Student: The target, a PemK/MazF family toxin from Bacillales, ends in a tryptophan that lies within the binding site. Its sequence is: MGLEVGDVYWFEVFYPSTNETERRPVLIYEIEGNNVILASFAAISSSEIEDFDGKYDKWKSPIFMWKEAGLSKESFVKSNCLAQVEESAFLDKDFMGSLTRSDFRNAKRKINEFLDSGDDSW

The starting design is a 91-residue minibinder: RKRQELFILLARNSDPEVAKRELVASVRRFLALRLGEDAPPDISLEEARELLKSIGKAAGIVDAPLHERVYPAPDGGEEYLAIITIQMRVN

The two are predicted to dock like this:
């Protein structure tokens, strides 16, 4: 399995707030485990998803080099929209690209801040 | 401290019964991996979901909704997708 931290994949994500699924990019931010390998991911959004979250929401981490990551428009890592899944779930998913080292560092920092905040995911 | 984590179990197949069996296998792996529980191998999806609720209550599982969708496949047939989203509080 060639999944690596920093990779961006298309993935069908369930949104608890809307009670619906939709395909969107996700960032792999952590991979762990031995016999069963688990991938932790954060959802990626583009501009104008919903007014509630807004472009400047504190949990959105901008992806400055979005084209290099395989994204088609200005995008943000939603550091509060985290999930874990078995790595094998990505075997049939489309790889898009990888974040730059700088964009990943920024996103990972926000993810860590969120995890320390005690707020609910999603 | 109340922190919600999501763990996603999913299965996709053109035959819904195959997808459901794969999803049961995913539930069983989750129970073993995260909760240390062994589930019988020949249970239905409904039984697997009941085990997830009963065992998971003590382990902090708040909800584990099942979502099912059918949509067109690239080859002209249909694909069935089933997703269980486990919402878990970590203290």
């Amino acid at each position: 399995m060639g999944l690596e931290v920093g990779d961006v994949y298309w993935f069908e994500v369930f949104y608890p707030s809307t009670n619906e699924t939709e395909r969107r990019p996700v960032l792999i931010y952590e991979i762990e485990g031995n016999n069963v390998i688990l991938a932790s991911f954060a959802a990626i959004s583009s501009s104008e998803i919903e007014d509630f979250d807004g472009k400047y929401d504190k949990w959105k981490s901008p992806i400055f080099m979005w084209k290099e990551a395989g994204l088609s428009k200005e995008s943000f890592v939603k550091s509060n929209c985290l999930a874990q899944v078995e790595e094998s779930a990505f075997l049939d998913k489309d790889f898009m690209g990888s974040l730059t080292r700088s964009d990943f560092r920024n996103a990972k920092r926000k993810i860590n801040e969120f995890l320390d905040s005690g707020d609910d995911s999603w | 401290r109340k922190r919600q984590e999501l763990f996603i179990l999913l299965a996709r197949n053109s035959d819904p019964e195959v997808a459901k069996r794969e999803l049961v296998a995913s539930v069983r792996r989750f129970l073993a991996l995260r909760l240390g529980e062994d589930a019988p191998p020949d249970i239905s999806l409904e039984e697997a979901r009941e085990l997830l609720k009963s065992i998971g209550k003590a382990a902090g599982i708040v909800d584990a909704p099942l979502h099912e969708r059918v949509y067109p496949a690239p080859d002209g047939g249909e694909e069935y997708l089933a997703i269980i989203t486990i919402q878990m509080r970590v203290n």

How do they meet?

Tutor: The binder's first strand pairs with the target's backbone at Gln84 and reaches that tryptophan, Trp122. A helix and a second strand add contacts. All structures and outcomes here are computed, with no experimental check.

Student: The first trial edits the binder with His67→Glu. What happens?

Tutor: His67, on the second strand, touches target Phe14 and hydrogen-bonds to Asn19. Computed binding is essentially unchanged, so the starting design remains the working design. Glu67 bonds to target Thr21 instead, perhaps an even trade.

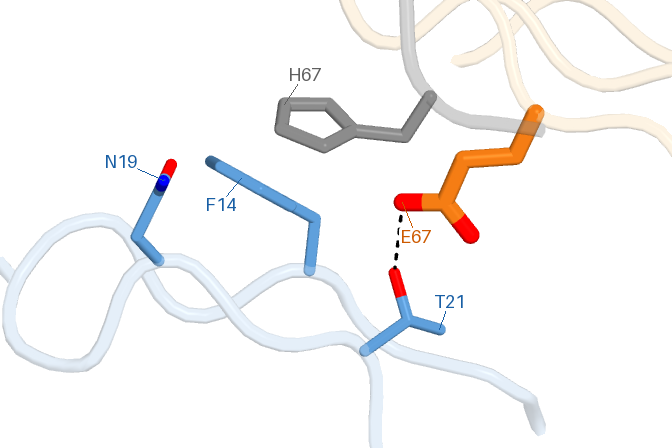
His67→Glu near target Phe14, Asn19 and Thr21, with the old side chain gray, the new orange and target residues blue. These views use one predicted model apiece and draw its polar contacts as dashes; only those that persist from model to model count as bonds in the text.

Student: What about Leu10→Phe with Arg89→Gln?

Tutor: Leu10, on the first strand, rests against target Phe11; Arg89, on the third, grazes Asp120. The pair underperforms badly in silico, with no reliable placement. Crowding or lost charge could be responsible, but the edits can't be separated.

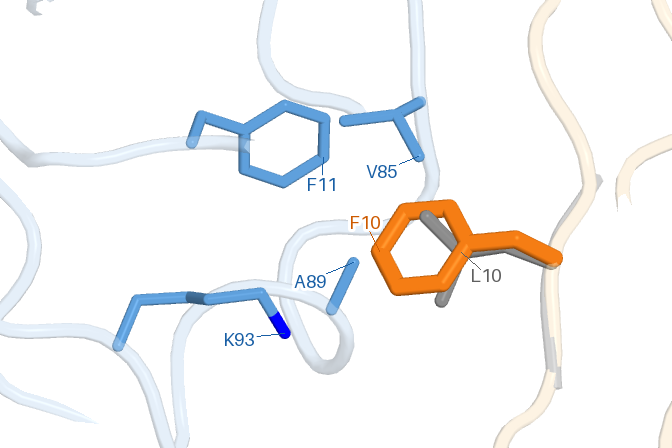
Leu10→Phe, overlaid on the earlier pose, near target Phe11, Val85, Ala89 and Lys93.

Student: And Leu6→Val with Leu9→Gln?

Tutor: Both are on the first strand. Leu6 touches target Ala83 and Trp122 and pairs with Gln84's backbone; Leu9 has no consistent contact. Computed binding goes up, making this the working design. Val6 keeps those contacts, Gln9 brushes target Glu86, and binder Gln4 gains backbone hydrogen bonds with Asp120 and Ser121. Valine favors strands and may steady the pairing, though either edit could account for the gain.

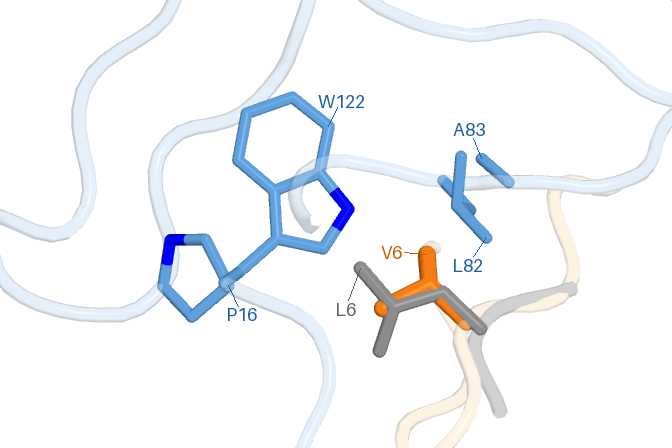
Leu6→Val near target Pro16, Leu82, Ala83 and Trp122.

Student: How does Phe7→Ala fare?

Tutor: Phe7, in the same strand, lies against target Gln84. Computed binding drops sharply, and the binder's position becomes uncertain. The ring probably supports the interface or the binder's own fold in a way a methyl group cannot.

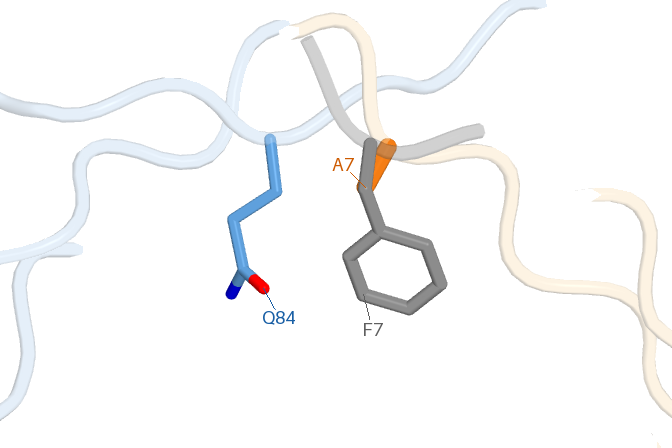
Phe7→Ala beside target Gln84.

Student: What do Arg3→Ala and Arg89→Glu do together?

Tutor: Arg3, early in the first strand, touches target Leu115 and Gly118 and hydrogen-bonds to Leu115's backbone. Arg89 now forms a salt bridge with Asp120. This variant heavily underperforms in silico, and no dependable complex emerges. Losing two positive charges and adding a negative one near the target's acidic tail plausibly hurts, though each edit's share is unknown.

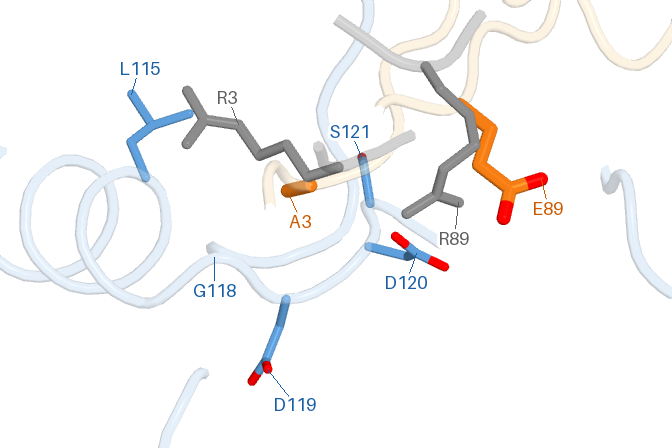
Arg3→Ala and Arg89→Glu, overlaid on the earlier pose, near target Leu115 and Asp120.

Student: And Arg3→Lys with Phe7→Glu?

Tutor: Arg3 holds target Leu115 and Gly118, while Phe7 covers Gln84. Computed binding goes far down, with no settled arrangement. Lysine keeps the charge, but losing Phe7's ring may suffice to explain this, as with alanine, so Lys3 can't be judged separately.

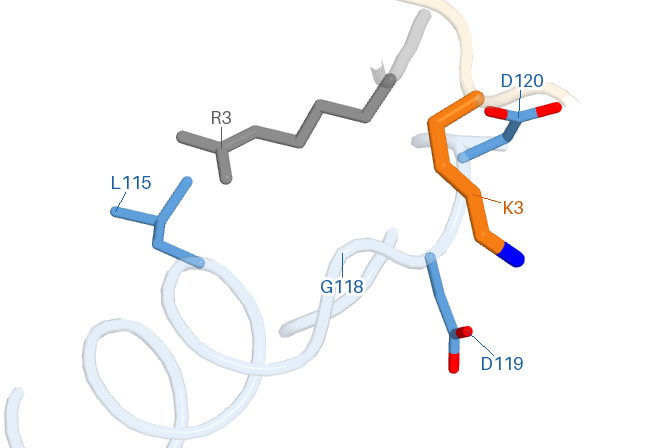
Arg3→Lys, overlaid on the earlier pose, near target Leu115, Gly118, Asp119 and Asp120.

Student: What comes of Ser26→Lys?

Tutor: Ser26, on the first helix, only skims target Glu86. The edit underperforms in silico by a wide margin. Lys26 does contact Glu86, but binder Arg34 loses its hydrogen bond to Gln84. The longer side chain may displace the helix despite its complementary charge.

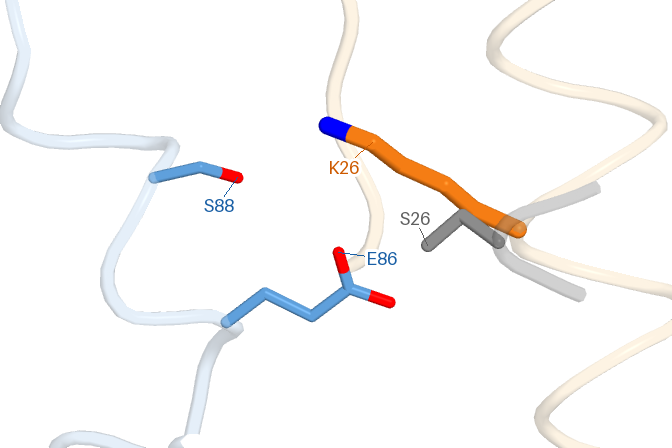
Ser26→Lys near target Glu86 and Ser88.

Student: What about Glu5→Phe?

Tutor: Glu5, on the first strand, has just a glancing contact with target Ser121. Computed binding falls steeply, and the docking is unreliable. So light a contact doesn't explain that result.

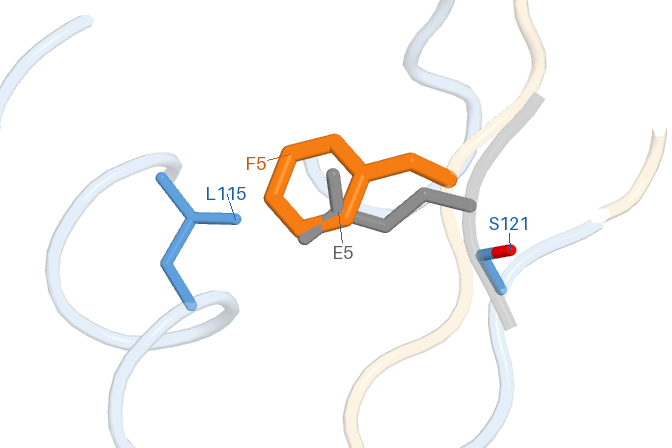
Glu5→Phe near target Leu115 and Ser121.

Student: How does Arg12→Ala do?

Tutor: Arg12, farther along that strand, forms a salt bridge with target Asp92 but also sits near positively charged Lys93. The variant strongly underperforms in silico and cannot be placed with confidence. Arginine's reach and charge apparently outweigh any repulsion.

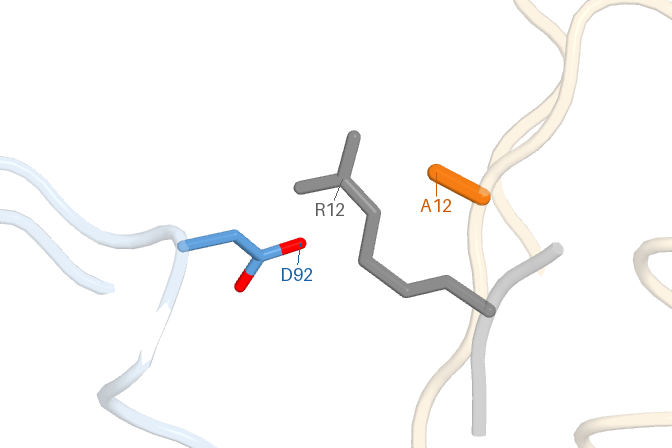
Arg12→Ala beside target Asp92.

Student: And Arg29→Ser with Arg34→Lys?

Tutor: Both are on the first helix. Arg29 touches target Val36 and forms a salt bridge with Glu86; Arg34 hydrogen-bonds to Gln84. Down goes computed binding, by a lot, leaving no clear orientation. Serine can't make that bridge and lysine offers different bonding geometry, so either might loosen the helix's hold.

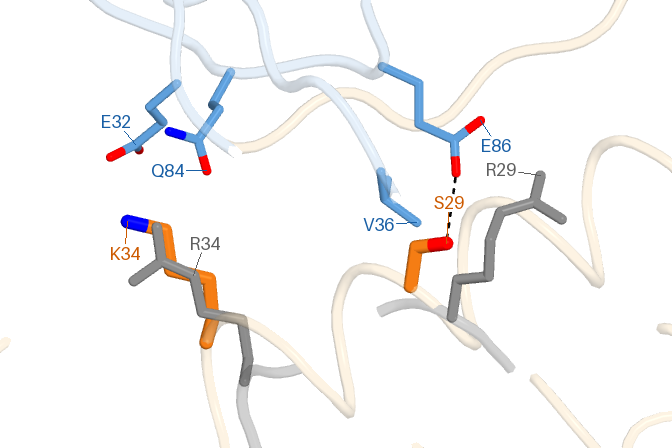
Arg29→Ser and Arg34→Lys near target Glu32, Val36, Gln84 and Glu86.

Student: What happens with Arg69→Val?

Tutor: Arg69, on the second strand, forms a salt bridge with target Glu12 and a hydrogen bond with Thr21. Valine underperforms severely in silico, giving no trustworthy complex. It can supply neither polar interaction, which is the likely cause.

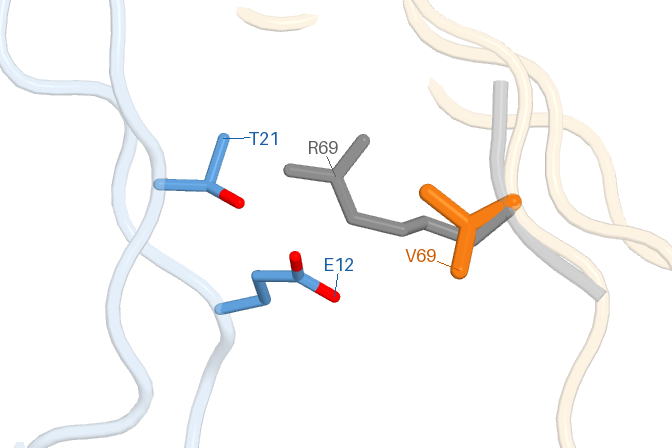
Arg69→Val, overlaid on the earlier pose, near target Glu12 and Thr21.

Student: And Arg69→Phe?

Tutor: This replaces the same partner of target Glu12 and Thr21. Computed binding again goes down a long way. Phe69 leans on Thr21 but makes neither polar bond, suggesting that bulk can't substitute for charge and hydrogen bonding here.

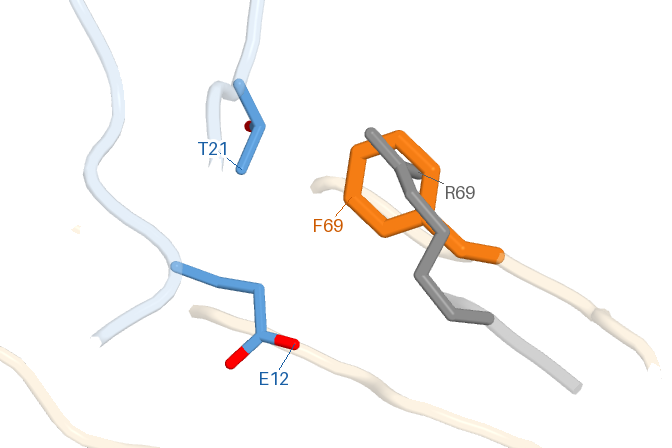
Arg69→Phe near target Glu12 and Thr21.

Student: What does Glu5→Lys do?

Tutor: Glu5 has only that faint contact with target Ser121. Lysine greatly underperforms in silico, and the binder's placement is doubtful. Like phenylalanine, it is larger and lacks the negative charge, so Glu5 may serve the binder's own structure. The contacts leave this unexplained.

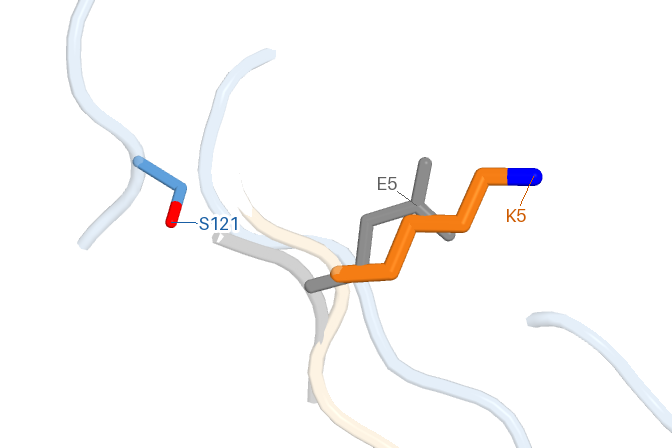
Glu5→Lys beside target Ser121.

Student: How about Glu37→Ile?

Tutor: Glu37 sits in a loop without lasting target contact. The edit outperforms the working design in silico and is carried forward. Ile37 makes no lasting contact either. Elsewhere, binder Arg12 trades its Asp92 bridge for contact with target Leu91 and a hydrogen bond to Ala89's backbone, while binder Leu81 meets target Glu12. The benefit seems indirect, perhaps a shift in how the binder sits.

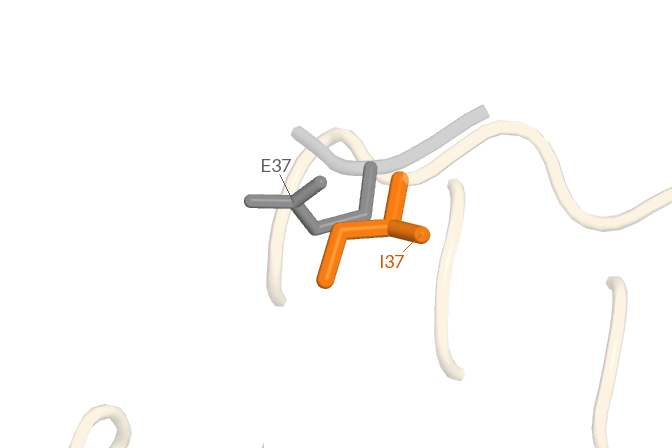
Glu37→Ile, with no target residue close enough to draw.

Student: And Tyr71→Gln?

Tutor: Tyr71, on the second strand, hydrogen-bonds to target Glu12. Computed binding goes down substantially. Gln71 scarcely reaches Glu12, binder Leu81 loses its contact there, and Arg12 returns to target Asp92. Glutamine probably lacks the reach and rigidity to hold the bond.

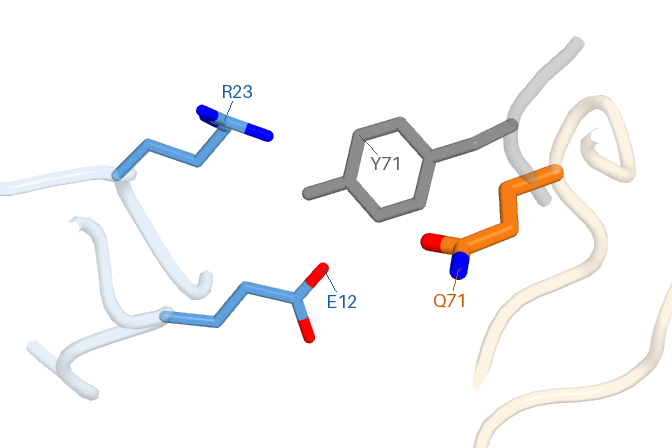
Tyr71→Gln near target Glu12 and Arg23.

Student: What about Ser26→Tyr?

Tutor: Ser26 lightly touches target Glu86 from the helix. Tyrosine underperforms in silico by a large amount, with no convincing docked position. Taken with lysine, this suggests there is little room here.

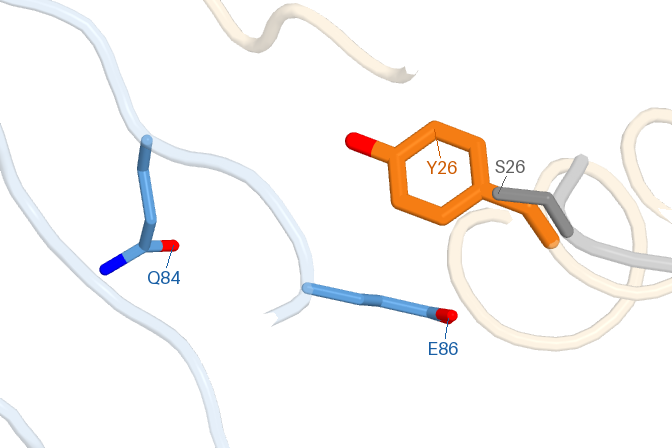
Ser26→Tyr, overlaid on the earlier pose, near target Gln84 and Glu86.

Student: Which design comes out best overall?

Tutor: The one carrying Leu6→Val, Leu9→Gln and Glu37→Ile. It far outperforms the starting design in silico, and its interface is predicted with confidence. Its sequence is: RKRQEVFIQLARNSDPEVAKRELVASVRRFLALRLGIDAPPDISLEEARELLKSIGKAAGIVDAPLHERVYPAPDGGEEYLAIITIQMRVN

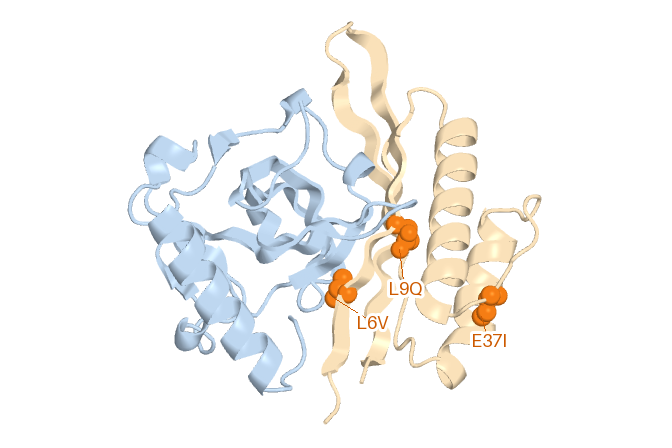
The final complex, with the target pale blue, the binder pale orange and side chains that differ from the start as orange spheres.

Student: So what does this target want from a binder?

Tutor: The predictions favor a strand whose backbone pairs with target Gln84 and Ser121. Its aliphatic side chains, Val6, Ile8 and Leu10, cover target Trp122, Ala83, Phe41 and Phe11, though Ile8 is never varied.

Around that strand, they favor long polar side chains: binder Arg69 and Tyr71 for target Glu12, and Arg12 for the region around Ala89 and Asp92. Binder Arg3 at target Leu115, Arg29 at Glu86, Arg34 and Arg89 also look worth keeping, but they change only in paired edits, so that evidence is weaker. Binder position 67 accepts histidine or glutamate, and loop position 37 prefers isoleucine to glutamate.

The predictions argue against enlarging binder Ser26, removing Phe7's ring, replacing Glu5 with phenylalanine or lysine, and putting a hydrophobic side chain in place of Arg69.